# Tuning a minibinder for an Activator of Hsp90 ATPase homolog 1-like protein

The target is an Activator of Hsp90 ATPase homolog 1-like protein from Comamonadaceae, or possibly one domain of it.

Target sequence: MLNIDFDNLNFSMQPIARQTEAGGGPYMDWLKMEIKVTENDFYGKVNWLVMPAEIEKFKNSLSHAYQVLIAGGGKINPFELSGVEPNFSMLITVANPWGHLFVQYTLKDSPDGPTLNGSFGIDQSYLPQWIADLEDLLKFPAQ

Starting binder, 63 residues: MLYTWEQVRKGYAEFLMAIQKENGAGILDLDFKFEYIKTPEEKVLIVEVTYGDKVYIRRFYLQ

A model of the two together, with the target as the first chain:
């Protein structure tokens, strides 16, 4: 589980199921994620099917961003966690070379339902735990 | 043809496997963009996959 809880924010991602077809390889492997956010008086919860490979790609982008920041900075382009189903997406922007990051999230209850957009800040000290939590998410067992 | 989300996931997987086979690429070598467009007339997911200078686009029209 990935979780952040500070000030007027609680954000979490938790795997609740994994769907794998035998013989399908990495393209037939899907994590069902529960995403929850409370920011101030606004609350959202969605379930989101995503390929583990998309989470791994996002984790690798976080790891790269962290390495650049601890090495004294450099250009880090925005990077995103998203997937074919639009229930969740999250964009990371490195706000400054001193290790501040801006997180922009979108939750959609269904493709045709309401949308919750929000944002929050973190610093680079959160990244080692985020990377570790994403590694643990990728180990969630198939059924 | 109008797709359910399960059919979209299968079509997406087939699309990625074809790109991988053509280029000898792994899934981590690909860049993805997704856009869901809803109008009164249609619902469409647009998937764009980039590998180096190559861009591959697939549209799924949804129920």
């Amino acid at each position: 589980m990935l979780n952040i809880d500070f000030d007027n924010l609680n954000f979490s991602m938790q795997p609740i199921a994994r769907q794998t077809e035998a013989g399908g390889g990495p393209y037939m492997d899907w994590l069902k994620m529960e995403i929850k956010v409370t920011e101030n008086d606004f609350y959202g919860k969605v379930n989101w099917l995503v390929m583990p490979a998309e989470i791994e790609k996002f984790k690798n982008s976080l790891s790269h961003a962290y390495q650049v920041l601890i090495a004294g900075g450099g250009k880090i382009n925005p990077f995103e966690l998203s997937g074919v189903e639009p229930n969740f997406s999250m964009l990371i922007t490195v706000a400054n070379p001193w290790g501040h990051l801006f997180v922009q999230y979108t939750l959609k209850d269904s493709p045709d339902g309401p949308t919750l957009n929000g944002s929050f800040g973190i610093d680079q000290s959160y990244l080692p735990q985020w990377i570790a939590d994403l590694e643990d998410l990728l180990k969630f067992p198939a059924q | 043809m109008l797709y359910t989300w399960e059919q979209v996931r299968k079509g997406y997987a087939e699309f990625l496997m074809a790109i991988q086979k053509e280029n000898g690429a792994g899934i981590l070598d690909l860049d993805f963009k997704f856009e869901y467009i809803k109008t009164p007339e249609e619902k469409v997911l647009i998937v764009e996959v980039t590998y180096g200078d190559k861009v591959y686009i697939r549209r799924f029209y949804l129920q």

The target's site includes helical residues Y27, M28, A53, E54 and K57, strand residues W30 and L49, and loops bearing M51, S82 to P86, P111 and D112. The binder meets it with its first helix, a loop and two strands.

Every structure and outcome here is a computed prediction, untested by experiment. Each step mutates the baseline, the best design so far, and is compared with it.

## Step 1: D29Q

Does D29Q loosen the binder's hold on the target?

Result: No, the predicted hold is about the same.

Binder position 29 lies in the loop, where neither aspartate nor glutamine makes a lasting target contact. Its charge seems to matter little, and the baseline stays.

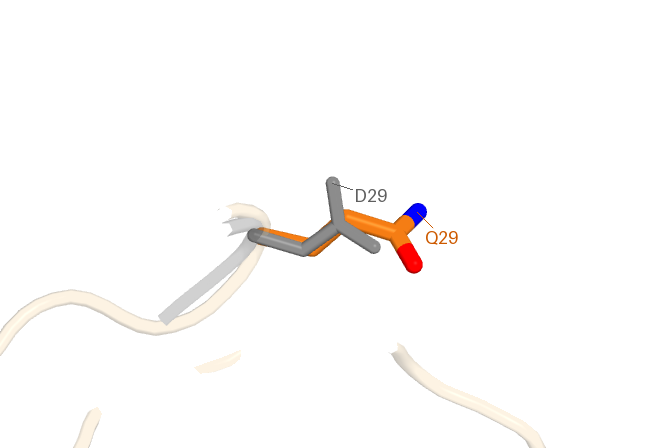
D29Q, with the old side chain gray and the new one orange; target residues are blue in these close-ups, but none is near enough to draw here. Only one of the repeated predictions is pictured each time, with dashes for its possible hydrogen bonds; the text goes by what most predictions agree on, which may be fewer bonds.

## Step 2: F32Y

What is the binding outcome of F32Y?

Result: No meaningful shift is predicted.

On the binder's first strand, F32 rests against target K57. Tyrosine keeps that contact and reaches target E54, while binder A13 loses touch with target M28. The added hydroxyl brings no evident benefit, so F32 stays.

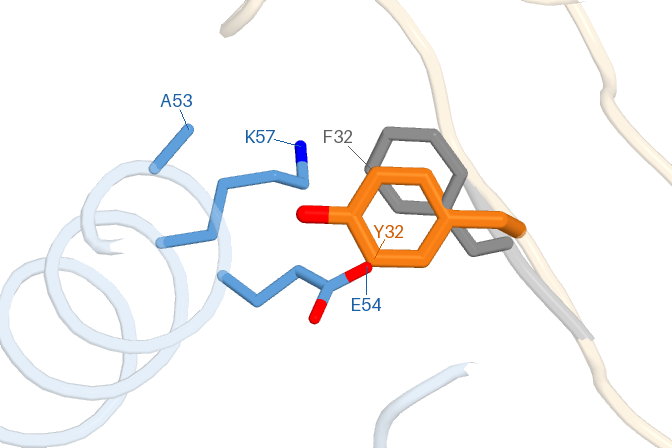
F32Y beside target A53, E54 and K57.

## Step 3: Y36G/L45A

Which binds more strongly, Y36G/L45A or the baseline?

Result: The baseline, by a wide predicted margin.

Binder Y36, on the first strand, lies against target P86 and P111, and L45, on the second, touches target V84. The variant cannot be placed reliably on the target. Stripping away so much nonpolar surface probably undermines this patch, and glycine may also destabilise the strand, but the two effects cannot be separated. Both mutations are dropped.

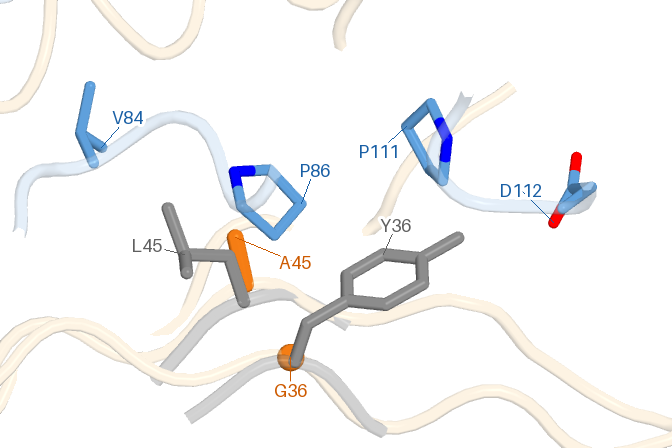
Y36G/L45A laid onto the baseline's pose, with target V84, P86, P111 and D112.

## Step 4: L16F

How does L16F affect recognition of the target?

Result: Predicted recognition suffers badly.

L16, in the binder's first helix, nestles against target Y27 and M51. With phenylalanine, no convincing bound arrangement emerges. Both side chains are hydrophobic, so the likely problem is shape: a flat, rigid ring may not fit where branched leucine does. L16 stays.

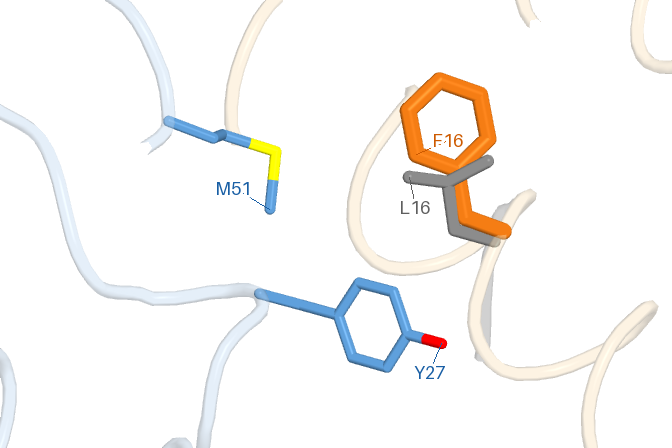
L16F laid onto the baseline's pose, with target Y27 and M51.

## Step 5: Q20M

After Q20M, does binding go down?

Result: No, it is predicted to go up.

Binder Q20, further along the helix, both touches and hydrogen-bonds to target Y27. Methionine keeps only the packing, and binder L16 loses its own contact with Y27. A nonpolar chain may suit this aromatic neighbourhood better than an amide, which must shed water to bind. Q20M joins the baseline.

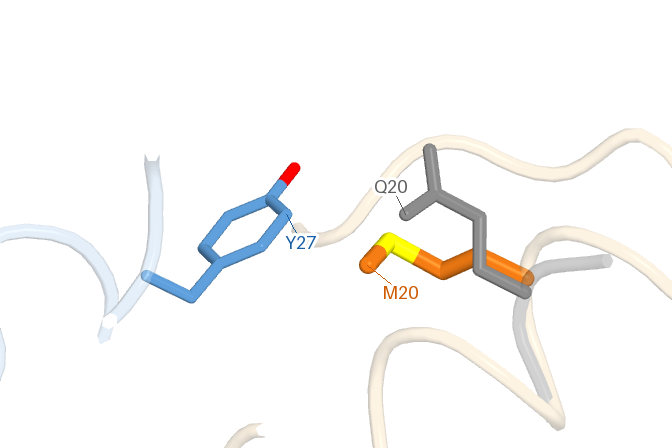
Q20M beside target Y27.

## Step 6: A13D/F32W

In what direction, if any, does A13D/F32W move binding?

Result: Downward, according to the prediction.

In the binder's helix, A13 touches target Y27, whereas aspartate touches M28. On the strand, tryptophan at 32 adds target A53 and E54 to the K57 contact. Binder Y36 and K43 each lose an interaction with target D112. A charge among nonpolar neighbours could be costly, as could the larger ring. Neither mutation is kept.

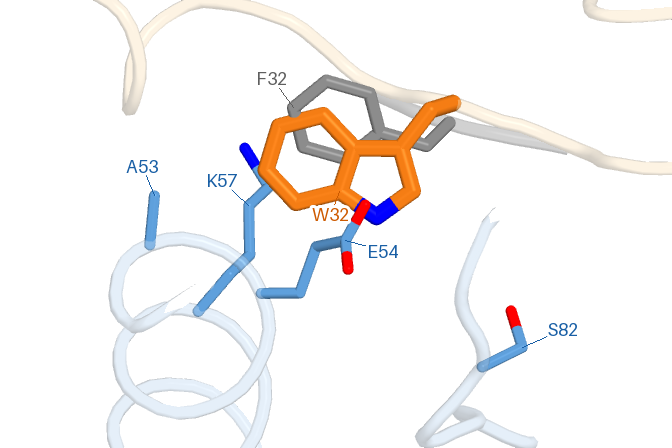
F32W with target A53, E54, K57 and S82.

## Step 7: F34H/K43D

Does F34H/K43D weaken the binder's hold?

Result: No, the modelled hold is roughly unchanged.

Binder F34, on the first strand, covers target S82, G83 and V84. Histidine still packs against the last two and hydrogen-bonds to target E54 and S82. On the second strand, K43D gives up a salt bridge and all steady contact with target D112. Gains and losses may cancel, or both changes may be mild. The baseline stands.

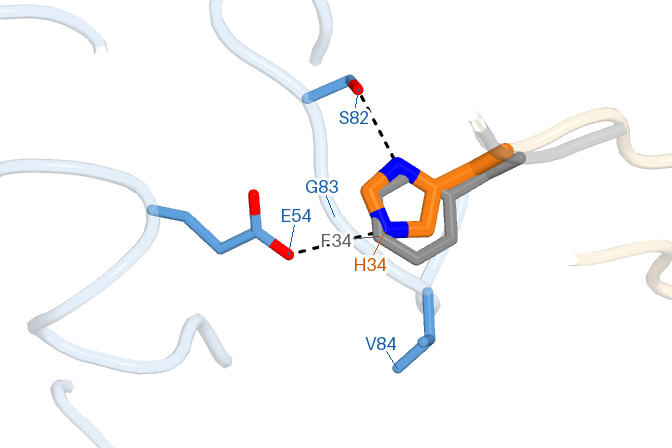
F34H with target E54, S82, G83 and V84.

## Step 8: K43L/L45F

What does K43L/L45F do to binding?

Result: A large reduction is predicted.

These second-strand binder residues normally meet target D112 and V84, respectively, but the variant has no dependable pose. Step 7 tolerates losing the K43 salt bridge, so suspicion falls on the rigid ring at 45, although leucine at 43 may contribute. Both are discarded.

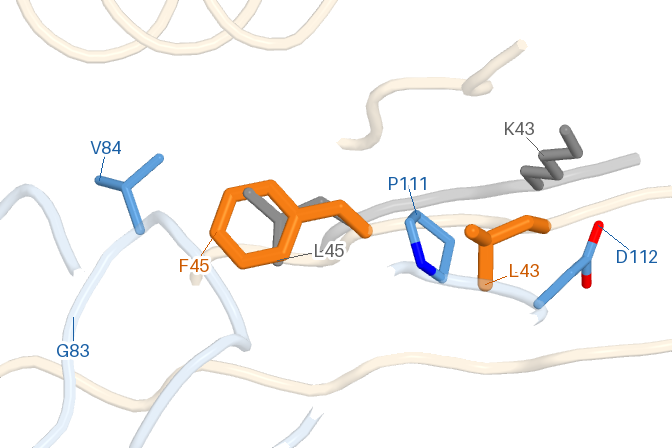
K43L/L45F with target G83, V84, P111 and D112.

## Step 9: K38N

How does K38N rank against the baseline?

Result: The two look equivalent in predicted binding.

K38, on the binder's first strand, forms a salt bridge with target D112. Asparagine instead hydrogen-bonds to D112 and the backbone of target P111, while binder Y36 and K43 each lose an interaction with D112. A neutral polar group apparently serves about as well as a charge here. K38 remains.

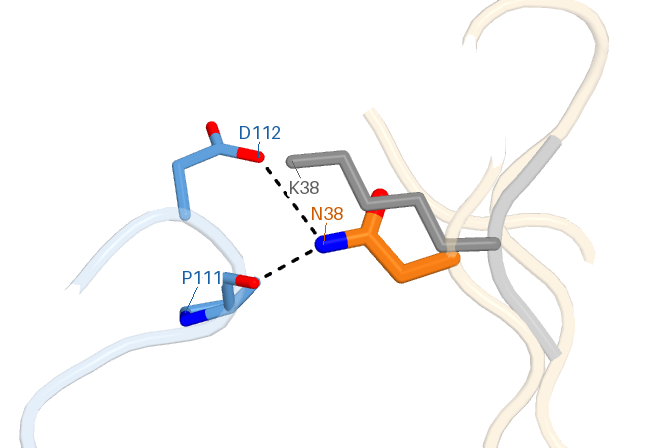
K38N with target P111 and D112.

## Step 10: L30D

What effect does L30D have on recognition?

Result: Recognition is predicted to suffer.

This binder loop residue hydrogen-bonds to target K57 through its backbone, before and after. Elsewhere, binder R9 loses a salt bridge to target E21 but gains packing with E85, and L16 regains target Y27. These contacts do not clearly explain the decline; perhaps leucine helps shape the loop. L30 stays.

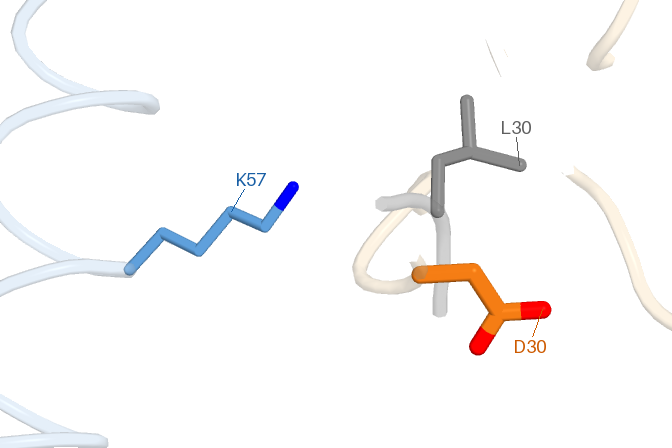
L30D beside target K57.

## Step 11: F34Y/L45Y

Does binding fall with F34Y/L45Y?

Result: Yes, it falls steeply in the prediction.

Tyrosine at binder position 34 hydrogen-bonds to target E54 but loses S82. Tyrosine at 45 keeps target V84 and hydrogen-bonds to the backbone of G83 and V84. Meanwhile, binder W5 loses target E85. Two larger side chains may crowd the same target loop, outweighing the new bonds. Neither is carried forward.

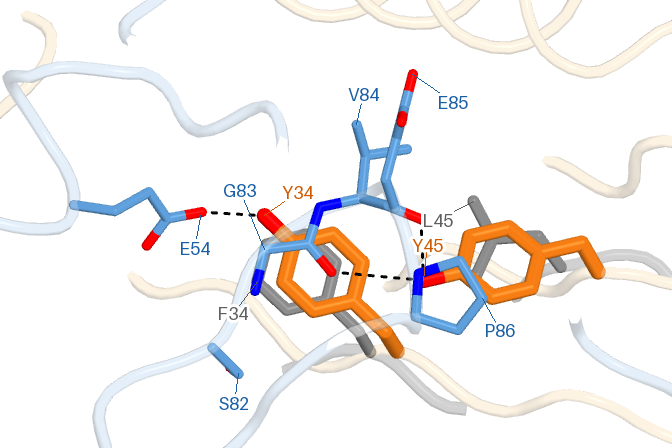
F34Y/L45Y with target E54 and S82 through P86.

## Step 12: M17K/F32E

Which way, if any, does M17K/F32E shift binding?

Result: The predicted shift is upward.

Lysine at binder helix position 17 lies against target Y27, as methionine does. Glutamate at 32 replaces packing against target K57 with a salt bridge, though it sits near the like-charged target E54. Binder I27 gains a backbone hydrogen bond to K57 and contact with target P26. Pairing with K57 is a plausible benefit, but neither mutation is tested alone. Both enter the baseline.

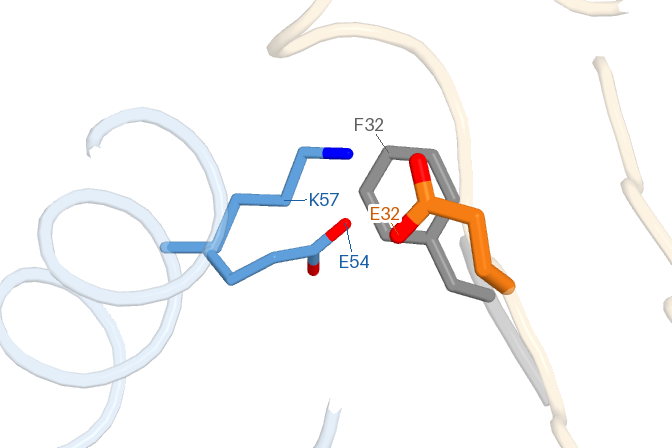
F32E with target E54 and K57.

## Step 13: L45M

Does L45M reduce the binder's grip?

Result: No, the predicted grip becomes firmer.

Methionine keeps this second-strand position against target V84, and nearby binder F34 gains contact with target E54. A flexible, unbranched chain may fill the space without crowding it. That would fit the poor showing of alanine, phenylalanine and tyrosine here, although each comes with a second mutation. L45M is kept.

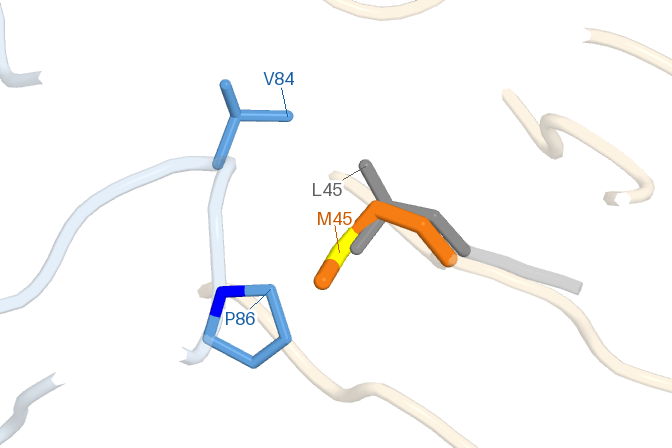
L45M with target V84 and P86.

## Step 14: L16M

What is the outcome of L16M for binding?

Result: A reduction is predicted.

In the binder's helix, L16 touches target M51, whereas methionine makes no consistent target contact. Binder I27 picks up M51, apparently without making good the loss. Together with step 4, this suggests that position 16 needs leucine's shape as well as its hydrophobicity. L16 stays.

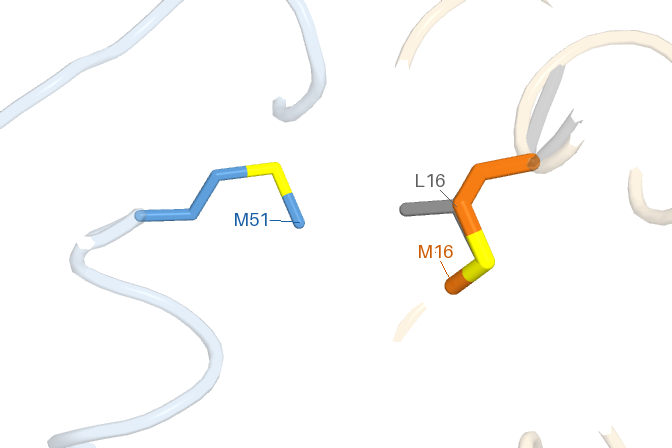
L16M beside target M51.

## Step 15: R9K/F34H/Y36L/K38M

Which binds more strongly, R9K/F34H/Y36L/K38M or the baseline?

Result: The baseline is predicted to bind far more strongly.

Lysine at binder helix position 9 keeps target W30 and L49 but loses arginine's salt bridge to E85. On the strand, H34 hydrogen-bonds to target S82 but leaves E54. Binder L36 and M38 still pack near target P111, yet neither can bond to D112 through its side chain, and binder K43 loses its D112 salt bridge too.

Earlier steps tolerate losing some D112 interactions, so the combined loss around two acidic residues may be what matters. No single mutation can be blamed, and all are dropped.

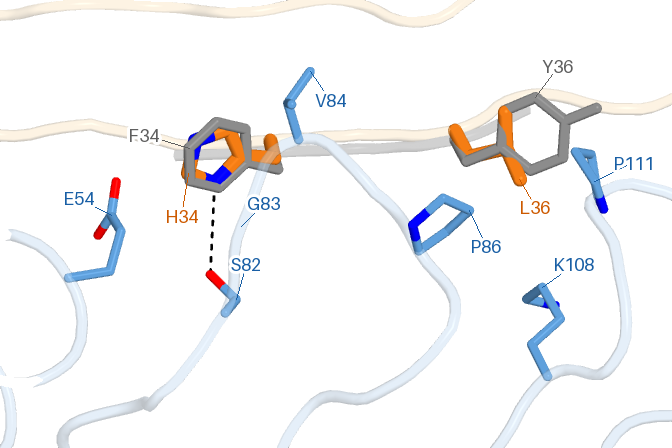
F34H and Y36L with target E54, S82, G83, V84, P86, K108 and P111.

## Step 16: E6K/K10E/G26D/R58K

How does E6K/K10E/G26D/R58K change recognition?

Result: Recognition improves in the model.

Binder positions 6 and 10 are in the helix, 26 in the loop and 58 on the third strand. None steadily touches the target, before or after. Elsewhere, binder A13 gains target E21 and L16 gains target M28, while binder E14 comes near the like-charged E21. The helix may settle differently, but the contacts leave the cause uncertain. All four join the baseline.

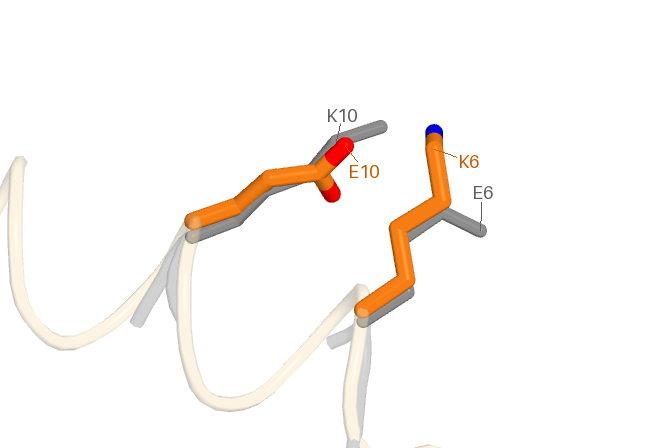
K10E and E6K, with no target residue near enough to draw.

## Step 17: K17Y/I27Y/L28Q/E32D

After K17Y/I27Y/L28Q/E32D, does binding go down?

Result: Yes, predicted binding drops sharply.

Binder K17 by now forms a salt bridge with target E21, hydrogen-bonds to the A22 backbone and touches M28. Tyrosine there only grazes target P26.

In the binder loop, I27Y reaches target M51 and E54 but loses M28 and the backbone bond to K57. L28Q gains a hydrogen bond to target N60 while giving up Y27, A53 and E56. E32D keeps the salt bridge to target K57. Lost helix anchoring and disturbed loop packing could both contribute. The baseline stands.

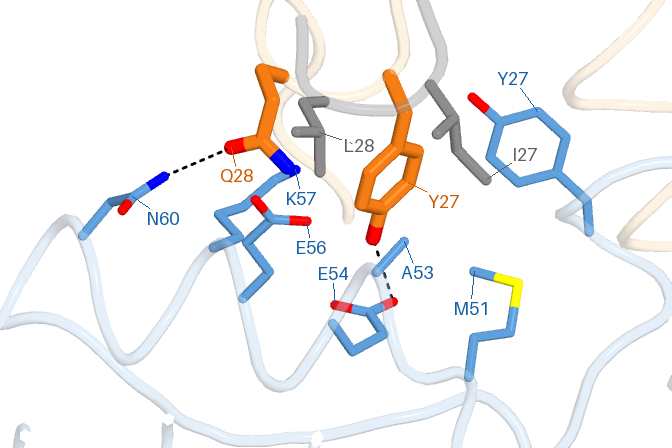
I27Y and L28Q with target Y27, M51, A53, E54, E56, K57 and N60.

## Step 18: F34Y

In what direction, if any, does F34Y move binding?

Result: The computed direction is downward.

Tyrosine keeps this strand position against target E54, S82, G83 and V84 and adds a hydrogen bond to E54. However, binder Y12 loses its own bond to E54, and several helix residues shift toward target Y27. The new hydroxyl may displace an existing partner. The decline is smaller than in step 11, hinting that L45Y adds harm there, though the baselines differ. F34 stays.

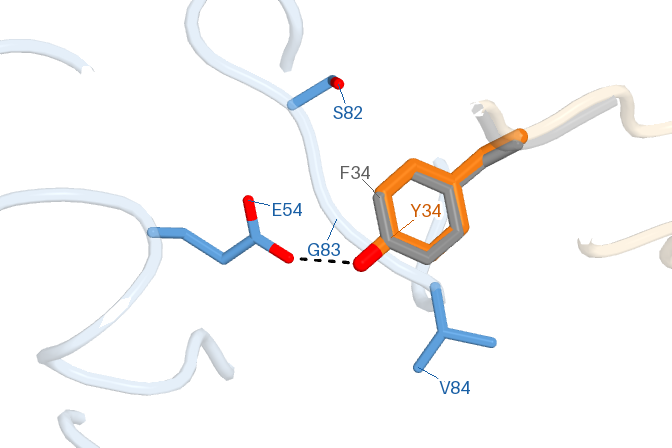
F34Y with target E54, S82, G83 and V84.

## The resulting design

The best design comes from step 16 and carries E6K/K10E/M17K/Q20M/G26D/F32E/L45M/R58K. It is predicted to bind far better than the starting design, with a confidently modelled interface.

Final sequence: MLYTWKQVREGYAEFLKAIMKENGADILDLDEKFEYIKTPEEKVMIVEVTYGDKVYIKRFYLQ

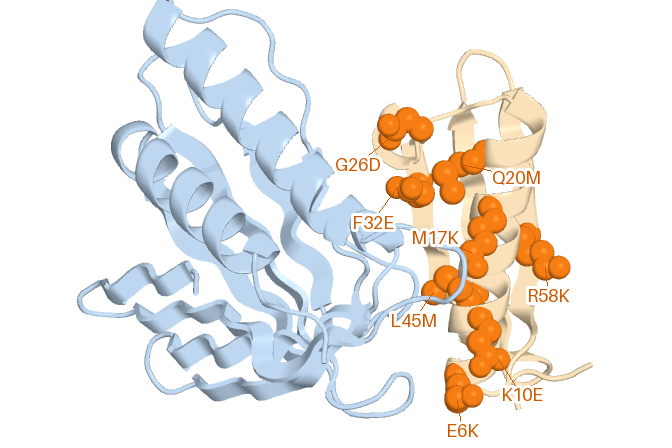
The whole final complex, with the target pale blue, the binder pale orange and side chains that differ from the start as orange spheres.

## What this target wants

Along the binder's helix, the predictions favor leucine at 16 against target M28 and M51, and methionine at 20 against M28. Lysine at 17, adopted together with glutamate at 32, ends up paired with target E21. Binder W5, R9 and Y12 contact target P86, E85 and E54, respectively, though none is tested alone.

In the binder's loop, the favored design retains nonpolar I27, L28 and L30. It surrounds target K57 with backbone hydrogen bonds and a salt bridge from binder E32.

On the strands, the predictions favor phenylalanine at 34 and flexible methionine at 45 against target V84, with Y36 against target P86 and P111. Binder positions 38 and 43 tolerate some change, but keeping polar partners for target D112 looks prudent.

The predictions argue against phenylalanine or methionine at binder position 16, aspartate at 30 and tyrosine at 34. Evidence from combined mutations also cautions against rings at 45 and against shrinking 36 and 45 together. An extra hydrogen bond is no guarantee of a predicted gain, particularly when it disturbs the fit around it.